The binder covered a stretch of surface on glutathione-specific gamma-glutamylcyclotransferase from Alphaproteobacteria that is made largely of loops, bordered by short pieces of strand and helix. It offers exposed valines, open backbone groups and several lysines and arginines. The binder was a minibinder of 73 residues, with three helices and a C-terminal tail.

Target sequence: MIVVWVFGFGSLTFDGWQSEFGCVGSQRATLRGYRRTFNKKSVVNWGTKENPGITLNLEPFDGASCEGAAFEFPDNDQIPVLLRALRKREACDPTDLQVLLADGRSVDAKVYIYEGVNPLGSTISTAKKAEMILKARGTSGSALDYVRRNFEGLHDVGLEDPAVTELWQAVQALRGARFAGS

Starting binder sequence: MSEETLNKAVESLMKKLQKVLKGEEDLNYNEVLKLVMKEFGITADEALDVQTKFGEEAAAEGNPELPKFEPQS

The two are predicted to dock like this:
Amino acid sequence: MIVVWVFGFGSLTFDGWQSEFGCVGSQRATLRGYRRTFNKKSVVNWGTKENPGITLNLEPFDGASCEGAAFEFPDNDQIPVLLRALRKREACDPTDLQVLLADGRSVDAKVYIYEGVNPLGSTISTAKKAEMILKARGTSGSALDYVRRNFEGLHDVGLEDPAVTELWQAVQALRGARFAGS
Amino acid sequence: MSEETLNKAVESLMKKLQKVLKGEEDLNYNEVLKLVMKEFGITADEALDVQTKFGEEAAAEGNPELPKFEPQS
Repeated sequence: MIVVWVFGFGSLTFDGWQSEFGCVGSQRATLRGYRRTFNKKSVVNWGTKENPGITLNLEPFDGASCEGAAFEFPDNDQIPVLLRALRKREACDPTDLQVLLADGRSVDAKVYIYEGVNPLGSTISTAKKAEMILKARGTSGSALDYVRRNFEGLHDVGLEDPAVTELWQAVQALRGARFAGS
Repeated sequence: MSEETLNKAVESLMKKLQKVLKGEEDLNYNEVLKLVMKEFGITADEALDVQTKFGEEAAAEGNPELPKFEPQS
């Protein structure tokens, strides 16, 4: 078996998870044909049942692309451990999709796209999502921190994602309105 | 959803997970939860109640290896 690549687009990009499994490198990568979407309700990690958070997923969309991180794992006896840990962490099995690495190579990467029971309805506005984000905290941290870290992670490397930027701007607008009332 | 249905759904979830942990089934945790939804005819929102109650019972029993059924991503 050759090296395993994992593509991250949410918390996999910022929480340092990869070092436990012998990751030998990471770089920016582009996944074509998918876009980020805040369509996952979080009732444990980034919120509670009463005040749920919202996390990122990917959805197919012709002409779109998603800028994320690709993590390289060498072909060794840790690969089964890695894959079992990711299955538990992400509650699903990966899809193998081709990503374009910053170094110009195209590689097959494992991408964890959620199709589970925690969907957020498509009719919920960005403004409503921002209200939810301001209230939610779970075992991994606040929903505010989740969105901020995704935004800052992209910003720090000169990138933007339409879904992340839109929600972060809506969150900041609500925070600004709160101060204006004082 | 009735307390009786909720308790039965949590019990079914635990039984299915034990089969997965023993290697008798090759299902990811989301697939297991979906099977419980079909078995009891419950909605996605009701499945969150099952997930929450399961997590509370697992924590009270000191079972840290049991899943949270929520992706970290």

All structures were computed, and effects on binding were inferred from these models rather than measured. Each mutant was built on and compared with the baseline, the best design up to that point.

## Mutant 1: position 70

Glu70Asp was predicted to weaken binding greatly. In the binder's tail, Glu70 had hydrogen-bonded to the target's Ser42 and Asn45 and to the backbone from Val43 to Asn45. The mutant could not be placed reliably on the target. Aspartate keeps the charge but is one carbon shorter, so it may have fallen short of these partners.

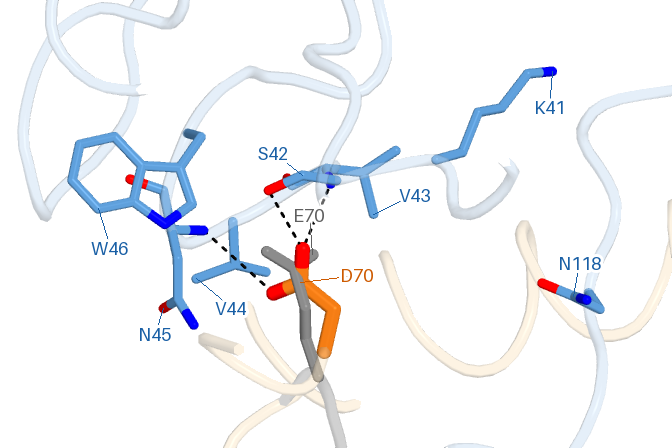
Glu70Asp beside target residues Ser42 to Asn45, with the old side chain in gray, the new one in orange and the target's residues in blue. The close-ups each come from a single predicted structure, whose polar contacts are dashed; only those that persist from model to model count as bonds in the text.

## Mutant 2: position 51

With Gln51Ser, predicted affinity fell sharply. Gln51, in the binder's third helix, had only grazed the target's Val43, Val44, Val117 and Asn118, yet the serine mutant had no dependable binding mode. Such light contacts do not readily explain the loss, although glutamine's size and polar tip may have suited the space between these loops.

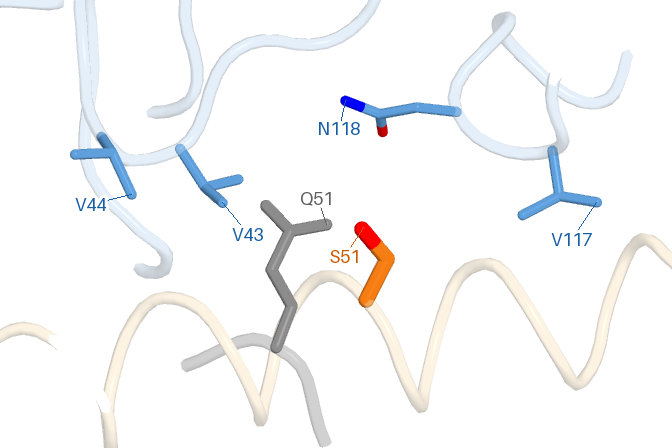
Gln51Ser near the target's Val43, Val44, Val117 and Asn118.

## Mutant 3: positions 27, 33, 34 and 51

The combination of Leu27Arg, Leu33Asp, Lys34Leu and Gln51Leu was predicted to bind far worse. In the binder's second helix, Leu33 had rested against the target's Val117, and Lys34 had hydrogen-bonded to the backbone of target Glu115. Binder Leu27 had brushed target Arg87. No reliable complex emerged. A charge beside a valine and the loss of a hydrogen-bond donor were both plausible costs, but no mutation could be singled out.

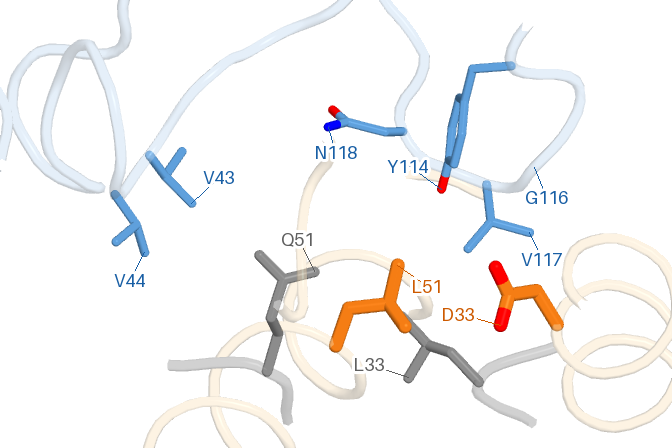
Gln51Leu and Leu33Asp with the target's Val43, Val44, Val117 and Asn118.

## Mutant 4: position 67

Pro67Lys was predicted to strengthen binding greatly. Pro67, in the binder's tail, had made no lasting contact, whereas lysine lay against the target's Thr139. Elsewhere, binder Glu31 gained a salt bridge to target Arg87, and binder Gln51 and Thr52 engaged target Val43, while binder Asn28 lost several contacts. A long, flexible residue in place of rigid proline may have both reached the target and let the binder settle differently. This mutant became the baseline.

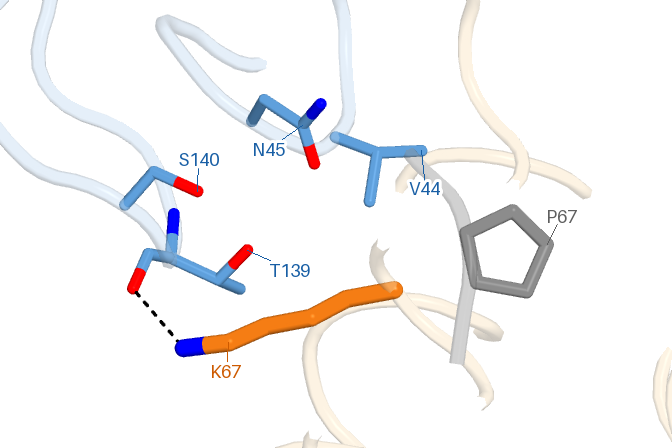
Pro67Lys near the target's Thr139 and Ser140, with the old binder laid onto the new pose.

## Mutant 5: position 28

Predicted affinity was much lower with Asn28Thr. In the loop before the binder's second helix, Asn28 had touched the target's Ala91, and threonine added Arg87 and Cys92. However, binder Lys67 left target Thr139, and binder Asn30 and Asp45 lost hydrogen bonds to target Val117 and Lys49, respectively. The branched side chain may have gained local contact by shifting the rest of the interface.

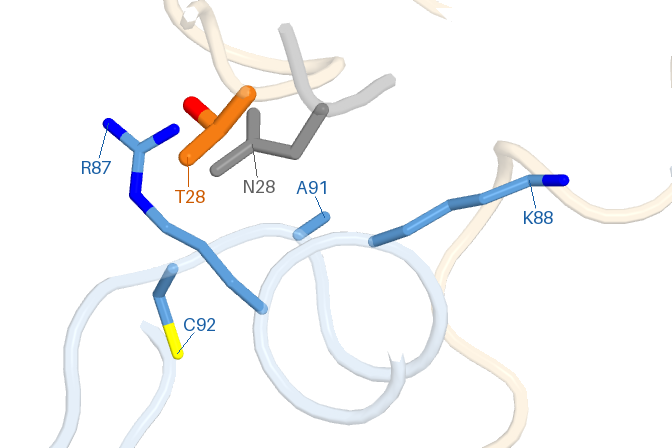
Asn28Thr beside the target's Arg87, Ala91 and Cys92.

## Mutant 6: position 70

Glu70Leu was expected to reduce affinity. Leucine stayed against the target's Val44, and its backbone hydrogen-bonded to Asn45, but glutamate's bonds to Ser42 and the target backbone disappeared. Binder Lys67 also lost target Thr139. Together with the aspartate mutant, this suggested that the site needed both reach and a hydrogen-bond acceptor.

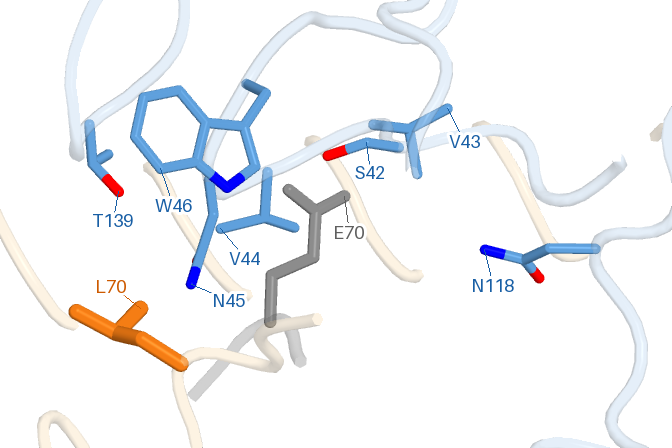
Glu70Leu against target residues Ser42 to Trp46.

## Mutant 7: positions 25, 30, 31 and 67

Together, Glu25Lys, Asn30Asp, Glu31Asp and Lys67Ile made predicted affinity fall steeply. Binder Glu25 had no regular partner, but Asn30 had hydrogen-bonded to the backbone of target Val117, Glu31 had paired with target Arg87, and Lys67 had met target Thr139. The mutant's placement was uncertain. The aspartates added charge and shortened reach near the target's acidic Asp93, which may have contributed.

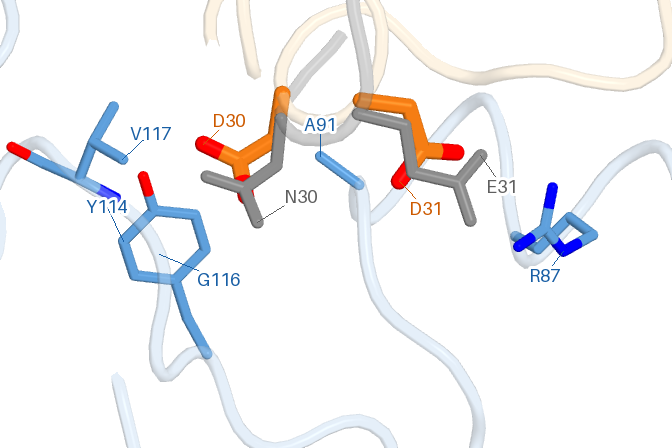
Asn30Asp and Glu31Asp near the target's Arg87, Gly116 and Val117, with the mutant laid onto the baseline pose.

## Mutant 8: positions 26 and 70 to 72

Asp26Ile, Glu70Tyr, Pro71Phe and Gln72Trp were jointly predicted to weaken binding severely. Ile26 merely skimmed the target's Arg87. In the binder's tail, Tyr70 touched target Val44 and Asn45 without glutamate's hydrogen bonds, and Phe71 lost proline's contact with target Tyr114. Trp72 remained against target Arg89, and its backbone gained a bond to target Ser11. The aromatic rings apparently could not make up for the lost polar fit, though their separate effects were unknown.

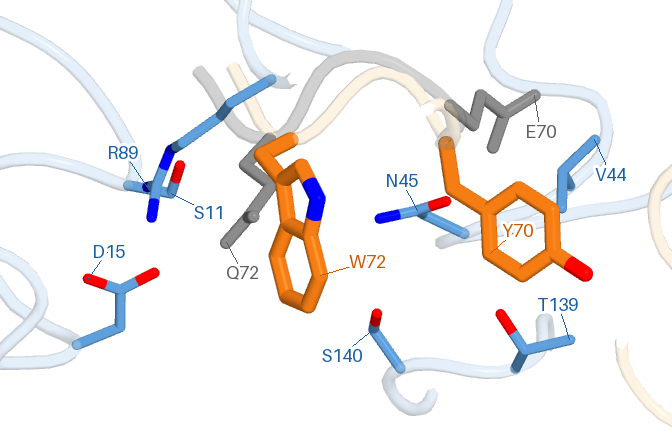
Glu70Tyr and Gln72Trp among the target's Ser11, Val44, Asn45 and Arg89.

## Mutant 9: positions 51, 59, 67 and 70

A mutant carrying Gln51Leu, Ala59Ser, Lys67Leu and Glu70Asp was predicted to bind much worse. In this baseline, binder Gln51 had touched target Val43 and hydrogen-bonded to target Asn118, a bond that leucine's side chain cannot make. Binder Ala59 and Lys67 had both been near target Thr139. The models gave no trustworthy arrangement. Glu70Asp had been costly alone in the starting design and might have sufficed here.

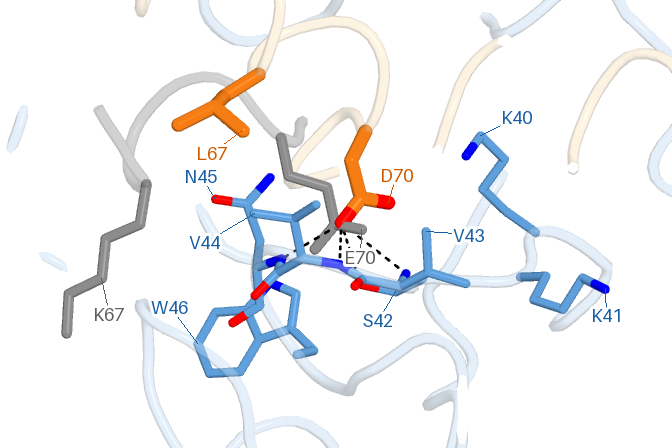
Glu70Asp and Lys67Leu, shown with target residues Lys40 to Trp46.

## Mutant 10: positions 48, 49, 52 and 59

Leu48Ala, Asp49Glu, Thr52Ile and Ala59Ser were expected to reduce affinity substantially. All lay in the binder's third helix. Leu48 had leaned on the target's Val43 and Lys49, Asp49 had formed a salt bridge with that lysine, and Thr52 had hydrogen-bonded to the backbone of both target residues. The mutant could not be positioned with confidence. Losing leucine's bulk or threonine's hydroxyl could have loosened the helix's hold.

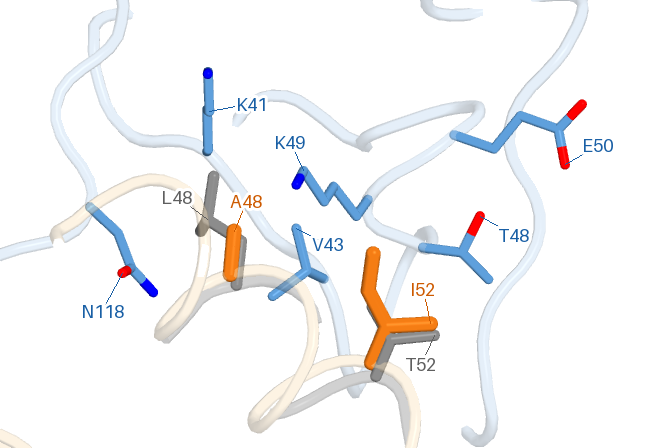
Thr52Ile and Leu48Ala near the target's Val43, Thr48 and Lys49, with the mutant laid onto the baseline pose.

## Mutant 11: positions 26, 27, 59 and 73

Predicted affinity was far lower with Asp26Asn, Leu27Gly, Ala59Leu and Ser73Thr. The first three positions had made only glancing contacts. Ser73, the binder's last residue, had hydrogen-bonded to the target's Glu90 and, through its backbone, to Tyr146. No convincing complex was obtained. Threonine's extra methyl may have crowded the tail, or glycine may have loosened its loop.

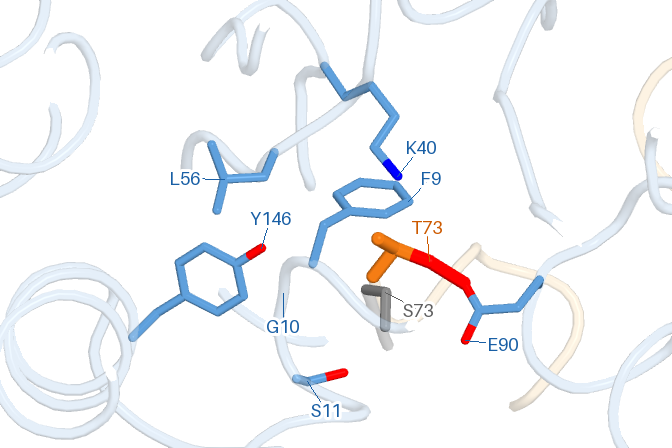
Ser73Thr among the target's Ser11, Lys40, Glu90 and Tyr146.

## Mutant 12: position 54

Phe54Met left predicted affinity essentially unchanged. Phe54, in the binder's third helix, had only brushed the target's Val44, and methionine made no consistent contact. The position seemed peripheral enough to accept either hydrophobic residue. The baseline kept phenylalanine.

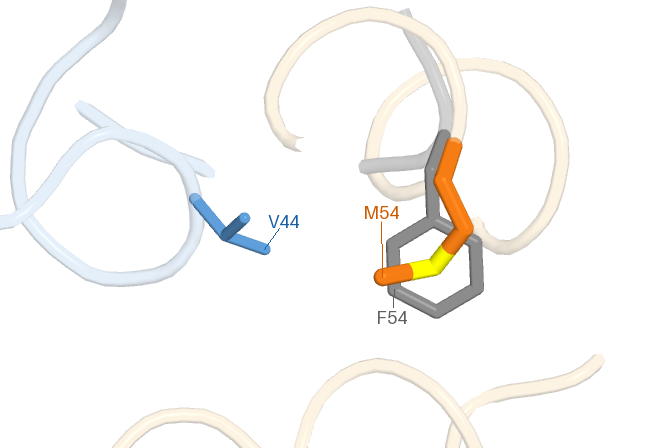
Phe54Met near the target's Val44.

## Mutant 13: positions 20, 28, 35 and 67

Val20Ile, Asn28Thr, Leu35Lys and Lys67Pro were predicted to weaken binding markedly. Binder Ile20 scarcely reached the target, Thr28 moved to target Asp93, and position 35 stayed out of contact. The restored proline lost target Thr139, and binder Glu31 lost its salt bridge to target Arg87. The set included one substitution that had been unfavorable alone and reversed a favorable one, which probably accounted for much of the decline.

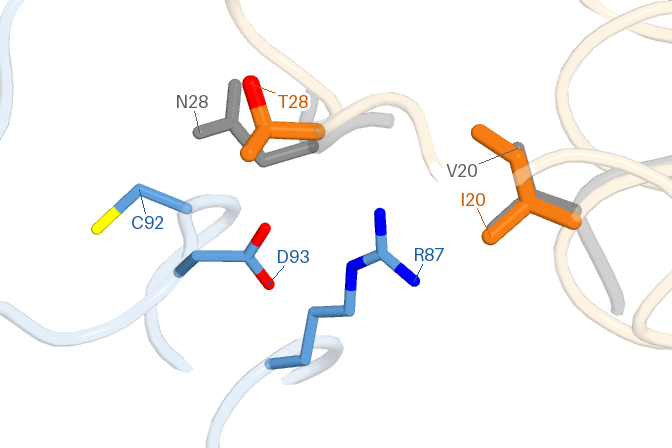
Asn28Thr and Val20Ile with the target's Arg87, Cys92 and Asp93, the old binder laid onto the new pose.

## Mutant 14: positions 20, 48, 59 and 67

Val20Ile, Leu48Glu, Ala59Leu and Lys67Arg were expected to enhance affinity. Binder Glu48 kept leucine's contacts with the target's Val43 and Lys49, and added a salt bridge to Lys41 and a hydrogen bond to Asn118. Glutamate's carbon stem and charged tip seemed well matched to this mixed patch. The larger binder residues Ile20 and Leu59 turned faint contacts with target Lys88 and Thr139, respectively, into fuller ones, and binder Arg67 stayed on Thr139.

The gain could not be assigned to any one mutation, and Val20Ile and Ala59Leu had each appeared in an unfavorable set. All four were carried into the new baseline.

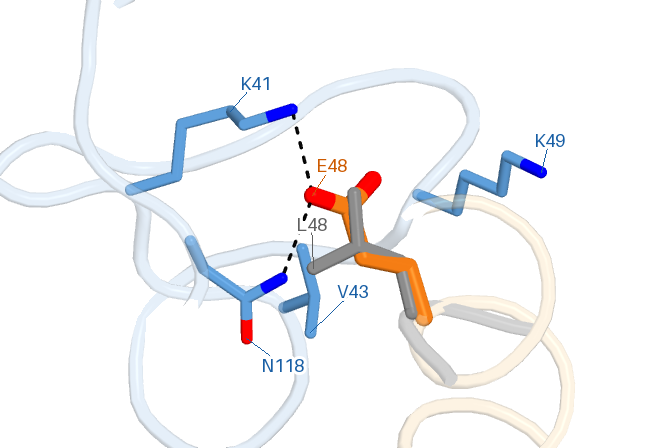
Leu48Glu among the target's Lys41, Val43, Lys49 and Asn118.

## Mutant 15: position 51

Gln51Arg was predicted to bind far worse. Binder Gln51 had fitted against target Val43 while hydrogen-bonding to target Asn118, and arginine left the binding mode unresolved. Since both a smaller residue and a larger, charged one had fared poorly, the site appeared to favor a neutral polar side chain of intermediate length.

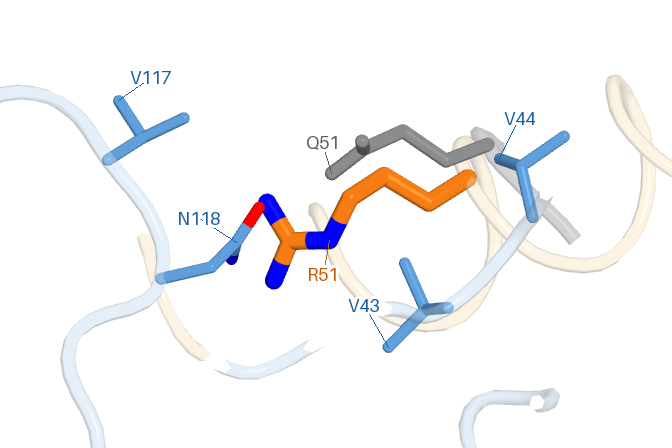
Gln51Arg near the target's Val43, Val44, Val117 and Asn118, with the mutant laid onto the baseline pose.

## Mutant 16: position 55

With Gly55Asp, predicted affinity fell a long way. Gly55, in the binder's third helix, had lain just within reach of the target's Val44 and Thr139. Aspartate pressed against Val44, while binder Gln51 lost its contact with target Val43 and binder Glu31 its salt bridge with target Arg87. A charged side chain against a nonpolar one may have displaced the helix.

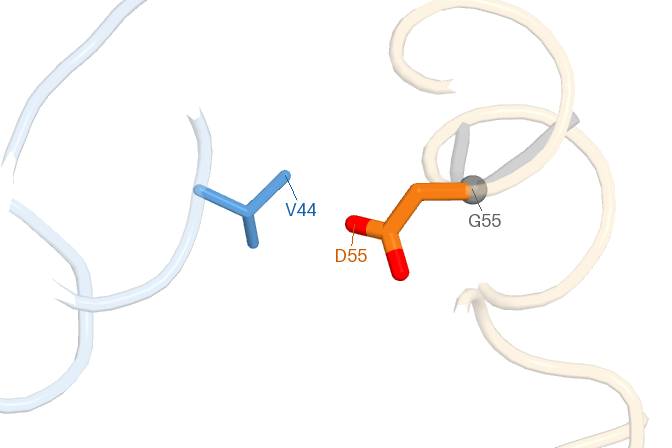
Gly55Asp beside the target's Val44, with the old binder laid onto the new pose.

## Mutant 17: positions 26, 48, 51 and 71

Asp26Met, Glu48Leu, Gln51Arg and Pro71Ala were expected to reduce affinity greatly. Binder Asp26 had touched target Arg84, and binder Pro71 had nestled among target Glu90, Ala91 and Tyr114. Leucine at 48 could not make glutamate's polar bonds. The complex was not reliably modelled, but Gln51Arg alone had done the same, so little could be learned about the other mutations.

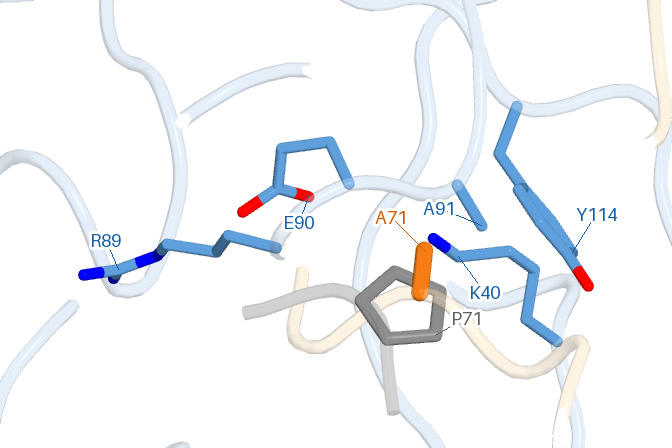
Pro71Ala beside the target's Glu90, Ala91 and Tyr114.

## Mutant 18: positions 26, 45, 48 and 49

For Asp26Lys, Asp45Glu, Glu48Met and Asp49Leu, predicted affinity was much lower. Binder Asp45 and Asp49 had formed salt bridges with target Lys49, and binder Glu48 with target Lys41. No dependable placement was found. Removing acids from the third helix and introducing a lysine near target Arg84 probably spoiled the charge match, although the individual effects were not separated.

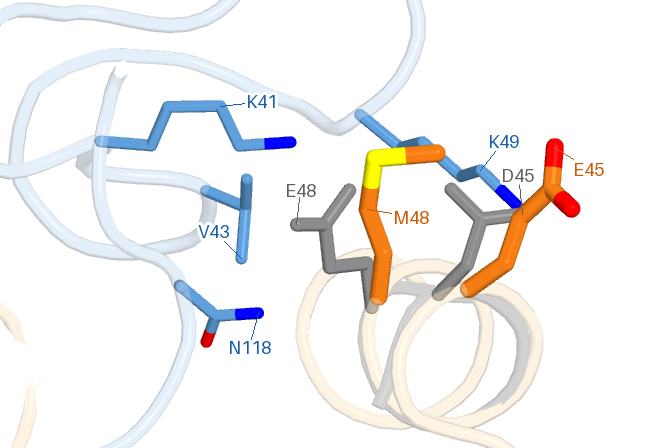
Glu48Met and Asp45Glu near the target's Lys41 and Lys49, with the mutant laid onto the baseline pose.

## What the target asks of a binder

The best design was mutant 14, which differed from the start by Val20Ile, Leu48Glu, Ala59Leu and Pro67Arg. It was predicted to bind far better than the starting design, with a confidently modelled interface.

Final binder sequence: MSEETLNKAVESLMKKLQKILKGEEDLNYNEVLKLVMKEFGITADEAEDVQTKFGEEALAEGNPELRKFEPQS

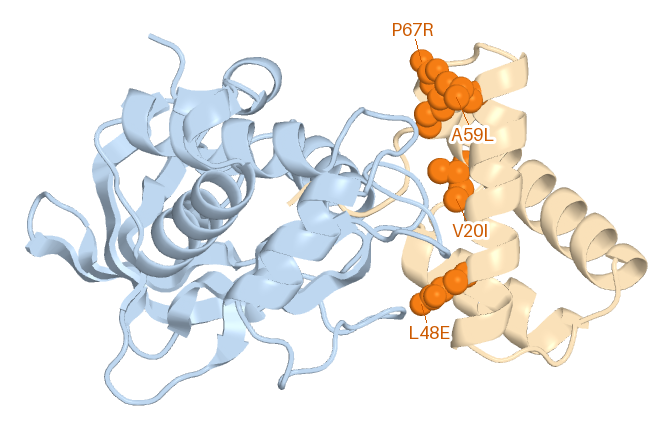
The final complex, with the target in pale blue, the binder in pale orange and side chains that differ from the start as orange spheres.

The predictions favored a close polar fit around the target's Ser42 to Asn45. Single mutations gave the clearest evidence, supporting glutamate at binder position 70, glutamine at 51, glycine over aspartate at 55 and asparagine over threonine at 28. At 67, they favored a long, flexible, basic residue that reached target Thr139. Position 54 tolerated a hydrophobic exchange.

Other preferences rested on modelled contacts and grouped mutations. Acids at binder positions 45, 48 and 49 faced the target's Lys41 and Lys49, and an acid at 31 faced its Arg87. Binder Asn30, Thr52, Gln72 and Ser73 supplied hydrogen bonds, while binder Ile20, Leu33, Leu59 and Pro71 provided nonpolar contact.

The predictions argued against shortening Glu70 or making it nonpolar, resizing Gln51, placing an acid at 55, restoring proline at 67 and, less directly, stripping acids from the third helix or filling the tail with aromatic rings. Added contact at one residue was of little value when the rest of the interface lost its fit.